# Fitting a minibinder to a CdiI immunity protein

An aspartate sits in an acidic loop of the target, a CdiI immunity protein domain-containing protein from Micromonosporaceae. The site also includes a helix bearing both acidic and uncharged side chains, and a second loop containing asparagine, tryptophan and valine. Our binder has 76 residues. Every structure and binding outcome here comes from computation, not experiment.

Target sequence: MREQNAEPAIDVVRAFLGFKVADAEDLDEIRADLRQTAQVSTRKLRRELAAFEAVLADPPPGELARMVAGEGNWVLDDPSDAAAVAFLGQLAQILRETLDETN

Starting binder: SPKQLGIVSEEEYRRRRARKRKADEVFKLLVKLLAQSESKGVPVSYVIAMMENLAFNPMTDEQLDALEAEVRRLLG

Predicted complex (target, then binder):
Amino acid sequence: MREQNAEPAIDVVRAFLGFKVADAEDLDEIRADLRQTAQVSTRKLRRELAAFEAVLADPPPGELARMVAGEGNWVLDDPSDAAAVAFLGQLAQILRETLDETN
Amino acid sequence: SPKQLGIVSEEEYRRRRARKRKADEVFKLLVKLLAQSESKGVPVSYVIAMMENLAFNPMTDEQLDALEAEVRRLLG
């Protein structure tokens, strides 16, 4: 049985951080990469946005700051979970804007 | 607004950046190949599959090099 159940939202966000955020120089580069991805397909981007929204609606305590610094390779000025939530919110907004402009 | 690096070393980050720049170049080559697919005799579905693989799947350096070589070969 492969991939018949929804992947946990936190794991989708973690993978996104590793694939799209860790190697990026700034948010503008992430936006450009997502626009390229949208030229190929928006299905994965919609799934990723939904996962970000689910995590942001119920953030796991004590985990998000570590994920952003680790999987995301991105040190925030404030290393708190609240700052990580805000950062994930920025990424979700970029995803949302990309999907809106591609429709 | 430069990114501050997380737990990845500066050396590893430089290597990842080089790979990312190559991936961006290969994607541009794929867009070009897609536009020329009919004249080059390359099925559109084959080009799209390469674009999907590049866009959605992490690649090793060897896989990315192989993809670049294939795209450049098809472009002539």

At the start, the binder's opening loop runs past target Asn73 and Val75. Its first helix faces target Asp23, Glu25, Glu29 and Asp33, while its second lies against target Thr37, Val40, Ser41 and Lys44. Each trial mutates the best design so far, the incumbent.

## Trial 1: L5D/R16K

Problem: Is L5D/R16K a predicted improvement over the starting design?

Solution: No, it's a step backward. Binder Leu5 originally grazes target Asn73 and Val75, and binder Arg16 forms a salt bridge with target Asp23. The variant cannot be placed reliably on the target, so its contacts offer no explanation. The starting design stays.

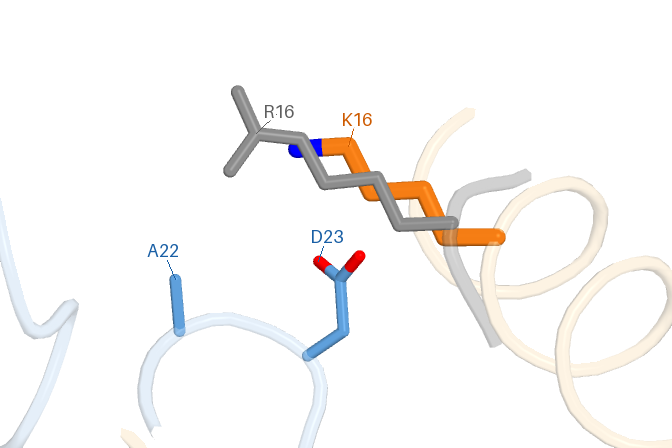
R16K beside target Ala22 and Asp23, with the old side chain gray, the new one orange and target residues blue. Only one of the repeated predictions is pictured each time, with dashes for its possible hydrogen bonds; a bond that most other predictions lack is treated as absent in the text.

## Trial 2: Y13W

Problem: True or false: the Y13W variant is predicted to bind less tightly than the incumbent.

Solution: False; it is predicted to bind more tightly, and is carried forward. In the binder's first helix, Tyr13 rests against target Asp23 and hydrogen-bonds to the Ala24 backbone. Tryptophan gives up that bond but spreads across target Asp23, Ala24 and Glu25. The broader ring plausibly covers this loop better, even though binder Lys20 loses its contact with target Asp23 and its salt bridge to Glu29.

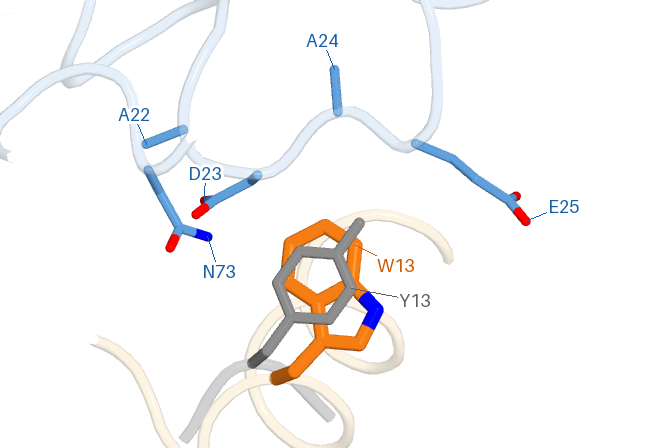
Y13W beside target Ala22, Asp23, Ala24, Glu25 and Asn73.

## Trial 3: K3W/W13R

Problem: Is the predicted effect of K3W/W13R on affinity positive, negative, or null?

Solution: Strongly negative, so the incumbent stays. Binder Lys3 hydrogen-bonds to backbone in both target loops and leans on target Glu25 and Trp74; tryptophan finds no stable contact there. Binder Arg13 bonds to the target's Ala24 backbone but lacks the ring's packing, and binder Gln4 and Val8 lose packing too. We cannot divide the blame between the mutations.

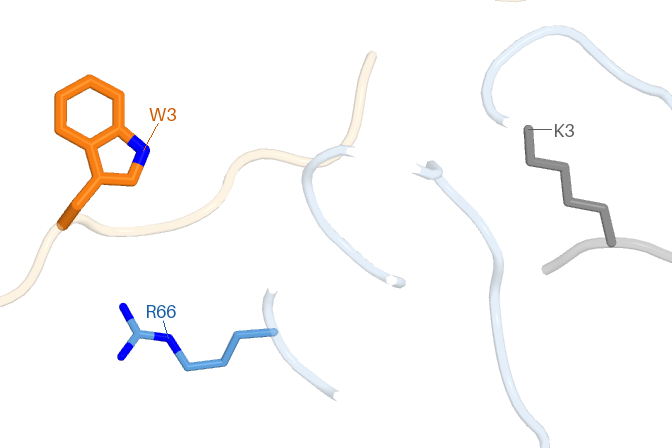
K3W near target Arg66, with the old binder laid onto the new pose.

## Trial 4: M51Q

Problem: Is M51Q an upgrade over the incumbent for predicted binding?

Solution: No, it's a sideways move. In the binder's second helix, methionine and glutamine both rest against target Val40. A flexible, unbranched chain of similar length apparently serves, even with a polar tip. Met51 stays.

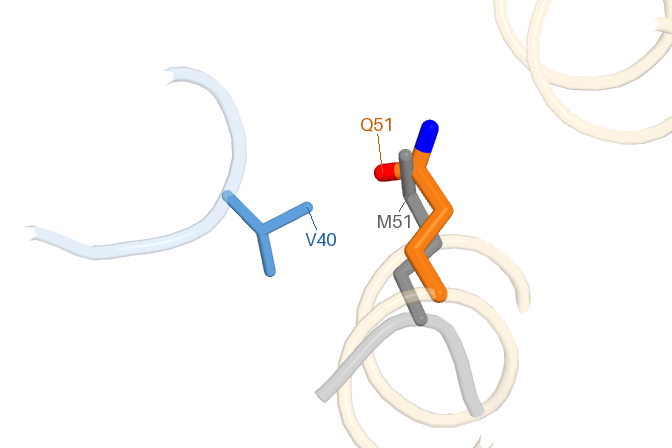
M51Q beside target Val40.

## Trial 5: R17H

Problem: Is modelled binding preserved, improved, or reduced following R17H?

Solution: Greatly reduced. From the first helix, binder Arg17 forms salt bridges with target Glu25 and Glu29 and hydrogen-bonds to the Asp23 backbone. Histidine touches target Ala24 and Glu25 and hydrogen-bonds to Glu29, but the bridges vanish, as does the one from binder Arg16 to target Asp23. Shorter and mostly uncharged, histidine probably suits this acidic patch poorly. Arg17 stays.

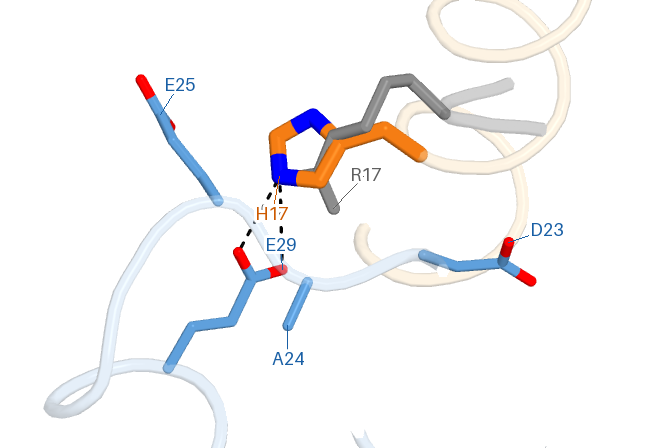
R17H beside target Asp23, Ala24, Glu25 and Glu29.

## Trial 6: F56N

Problem: What's the likely effect of F56N?

Solution: A predicted gain in binding, and the mutation is kept. At the end of the second helix, binder Phe56 lies against target Thr37, Ser41 and Lys44. Asparagine retains only the packing with Lys44 and the hydrogen bond to it from the binder's backbone. The contacts alone don't explain the gain, though a small polar group may suit these polar neighbors better.

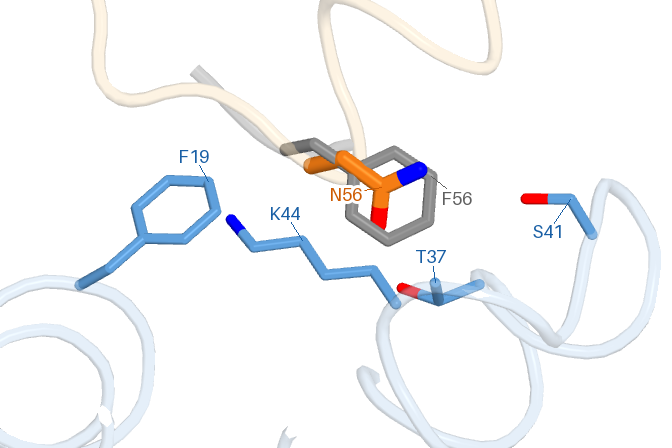
F56N beside target Phe19, Thr37, Ser41 and Lys44.

## Trial 7: W13T

Problem: Is the W13T variant expected to improve on the incumbent's binding?

Solution: No, it's a long step backward. Binder Trp13 covers target Asp23, Ala24 and Glu25, whereas threonine makes no lasting contact, presumably because it is too short. Binder Lys20 regains its salt bridge with target Glu29, but that does not rescue the design. Trp13 stays.

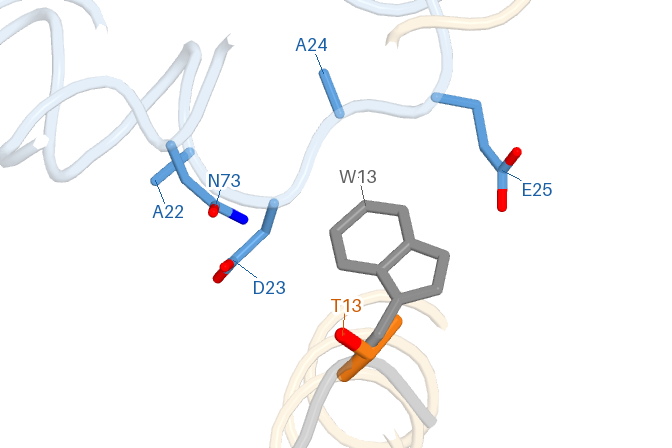
W13T beside target Ala22, Asp23, Ala24, Glu25 and Asn73.

## Trial 8: K3M/V8T

Problem: True or false: K3M/V8T weakens predicted binding.

Solution: False; predicted binding is roughly equal, and neither mutation is kept. Binder Met3 loses the lysine's hydrogen bonds and packing, merely brushing target Val75. Binder Thr8 replaces valine's packing against target Asn73 with a hydrogen bond. Either both changes matter little, or one offsets the other.

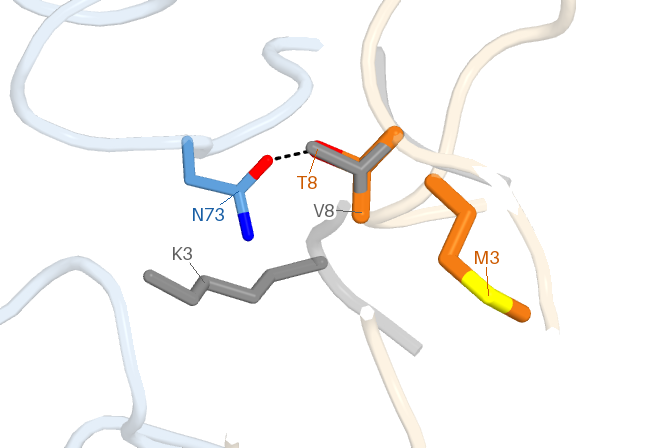
K3M/V8T with target Asn73, the old binder laid onto the new pose.

## Trial 9: W13Y

Problem: Is the effect of W13Y on computed affinity positive, negative, or null?

Solution: Negative, so Trp13 stays. Tyrosine recovers its bond to the target's Ala24 backbone, but its packing shrinks to Asp23. Binder Lys20 again bridges to target Glu29, while binder Lys3 loses some contacts. As in trial 2, broad coverage seems worth more here than the hydrogen bond.

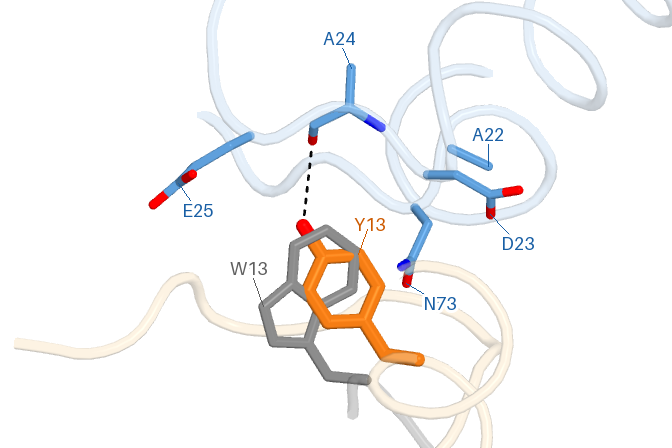
W13Y beside target Ala22, Asp23, Ala24, Glu25 and Asn73.

## Trial 10: N57Y

Problem: Is N57Y a predicted upgrade over the incumbent?

Solution: No, it's a sideways move. In the loop after the binder's second helix, asparagine and tyrosine alike only skim target Phe19. The added ring appears to find nothing more to hold, and Asn57 stays.

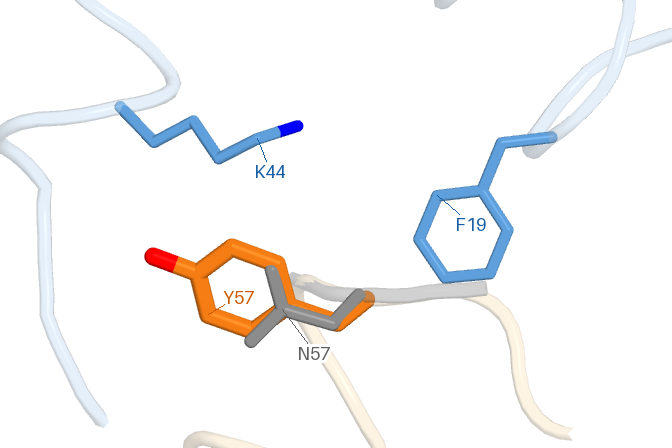
N57Y beside target Phe19 and Lys44.

## Trial 11: M51F

Problem: Is predicted binding preserved, improved, or reduced following M51F?

Solution: Sharply reduced. Phenylalanine touches target Val40 as methionine does, but binder Phe27 and Glu52 both lose their contact with that valine. Since glutamine is tolerated here, the likely trouble is a rigid, bulky ring crowding out its neighbors. Met51 stays.

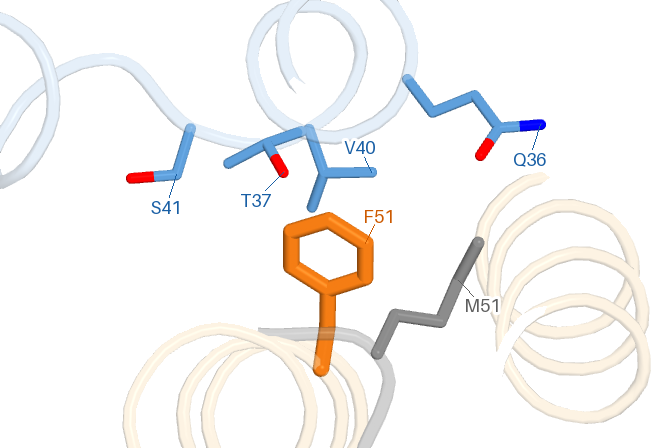
M51F beside target Gln36, Thr37, Val40 and Ser41.

## Trial 12: I7Y/A55N

Problem: What's the likely effect of I7Y/A55N?

Solution: A gain in modelled binding, and both mutations are carried forward. In the opening loop, binder Ile7 hardly reaches target Asn73; tyrosine settles against Ala69, Asn73 and Val75, and its backbone hydrogen-bonds to Asn73. In the second helix, binder Asn55 retains alanine's contacts with target Lys20 and Thr37 and adds a hydrogen bond to Gln36.

New hydrogen bonds also join the binder's Leu5 backbone to target Asn73, and binder Glu52 to target Ser41. Both larger side chains plausibly reach unused surface, but neither can be credited alone.

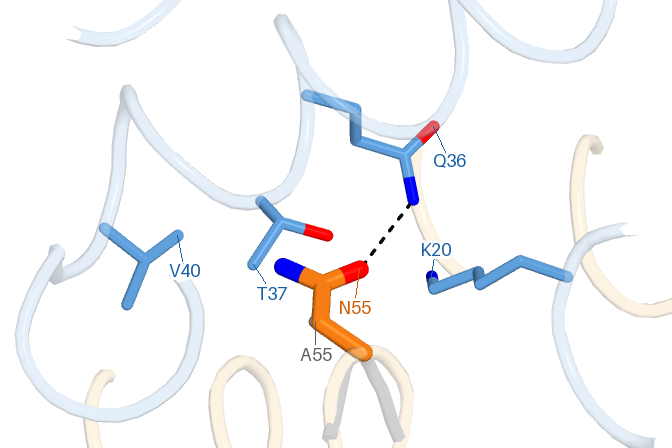
A55N beside target Lys20, Gln36, Thr37 and Val40.

## Trial 13: G6Q

Problem: Is the G6Q variant an improvement in predicted binding?

Solution: No, it's on par. Like glycine, binder Gln6 only grazes target Asn73 and Val75. Nearby, binder Gln4 gains contacts with target Glu25 and Trp74, while binder Leu5 trades its bond to target Asn73 for packing against Val75. The loop seems to rearrange without net benefit, and Gly6 stays.

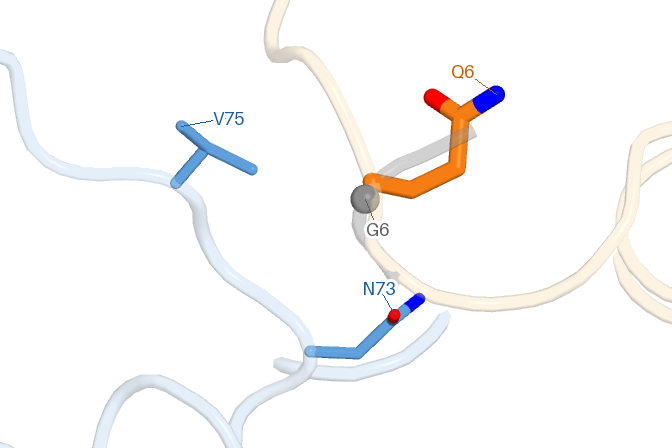
G6Q beside target Asn73 and Val75.

## Trial 14: R16K

Problem: True or false: the R16K variant is expected to bind less tightly than the incumbent.

Solution: False; computed binding is about equal, and Arg16 stays. Lysine preserves both the packing and the salt bridge with target Asp23, so either positive side chain seems adequate. This casts suspicion on L5D in trial 1, although the rest of the binder has changed since then.

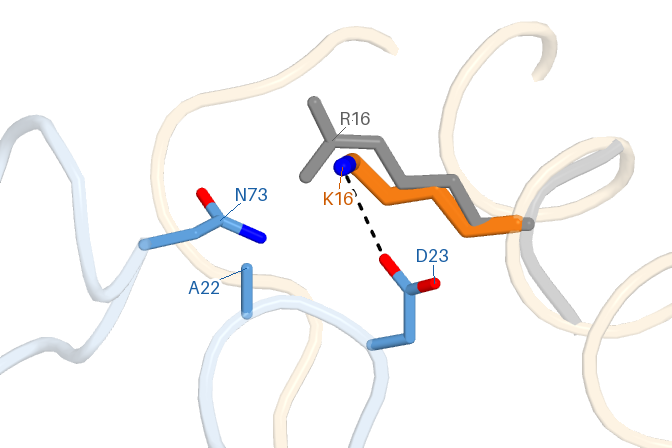
R16K beside target Ala22, Asp23 and Asn73.

## Trial 15: W13K/R17K

Problem: Is the modelled effect of W13K/R17K on affinity positive, negative, or null?

Solution: Strongly negative, and the incumbent stays. Binder Lys13 loses tryptophan's contact with target Asp23 and finds no steady replacement. Binder Lys17 keeps the salt bridge to target Glu25 but loses arginine's links to Glu29 and the Asp23 backbone. Binder Leu5 and Tyr7 also lose their backbone bonds to target Asn73. Both mutated positions are sensitive in earlier trials, so either change could contribute.

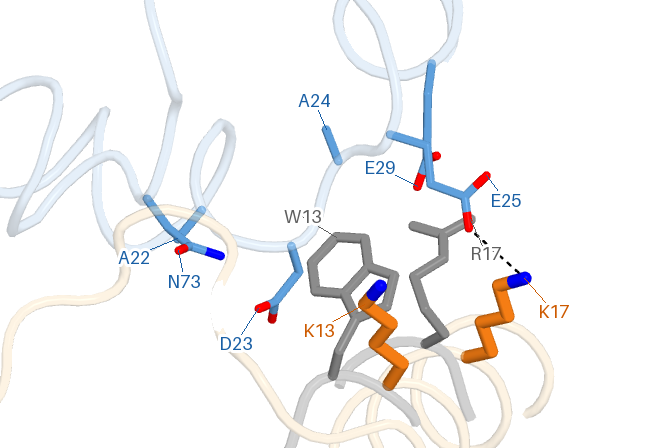
W13K/R17K beside target Ala22, Asp23, Ala24, Glu25, Glu29 and Asn73.

## Trial 16: P2I/K3I

Problem: Is P2I/K3I an upgrade for predicted binding?

Solution: No, it's a sideways move, and neither mutation is kept. Binder Pro2 brushes target Glu25, while binder Lys3 bonds to the backbone of target Ala22, Ala24 and Glu25 and leans on Trp74. Neither isoleucine holds a stable contact, though the binder's Val8 backbone gains a bond to target Asn73. Together with trial 8, this suggests that Lys3 matters less than its contacts imply.

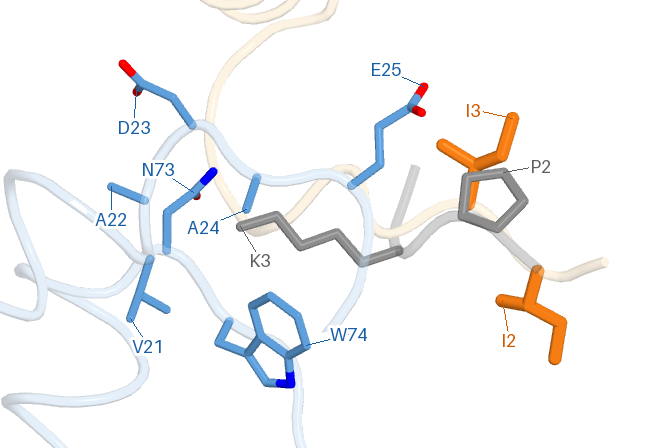
P2I/K3I with target Val21 through Glu25, Asn73 and Trp74.

## What this target wants from a binder

The best design carries I7Y/Y13W/A55N/F56N. It is predicted to bind far better than the start, with a confidently modelled interface.

Final binder: SPKQLGYVSEEEWRRRRARKRKADEVFKLLVKLLAQSESKGVPVSYVIAMMENLNNNPMTDEQLDALEAEVRRLLG

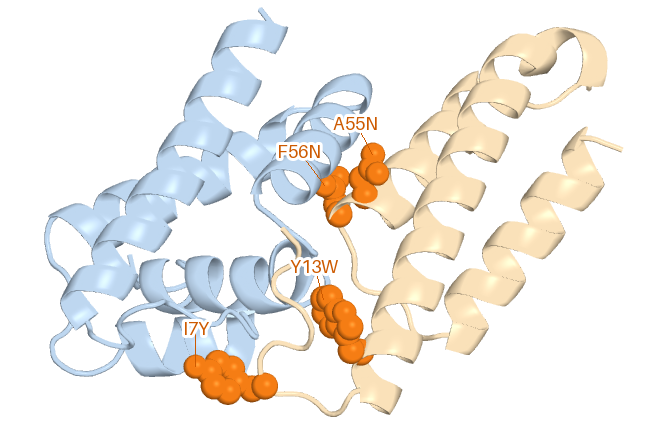
The final complex, with the target pale blue, the binder pale orange and side chains that differ from the start as orange spheres.

Against the target's acidic patch of Asp23, Glu25 and Glu29, the predictions favor a broad aromatic ring at binder position 13, tryptophan over tyrosine, and arginine at 17. Either arginine or lysine serves at 16.

Along the target helix, they favor a flexible chain at binder position 51 that leaves room for binder Phe27 and Glu52 around target Val40, and asparagine over phenylalanine at binder position 56. They also favor binder Tyr7 against the target's Asn73 loop and binder Asn55 beside target Gln36, tested only as a pair.

The predictions argue against giving up the ring at binder position 13, replacing arginine at 17, or putting a bulky ring at 51, and more tentatively against aspartate at 5. The substitutions tried at 2, 3, 6, 8 and 57 bring no predicted gain.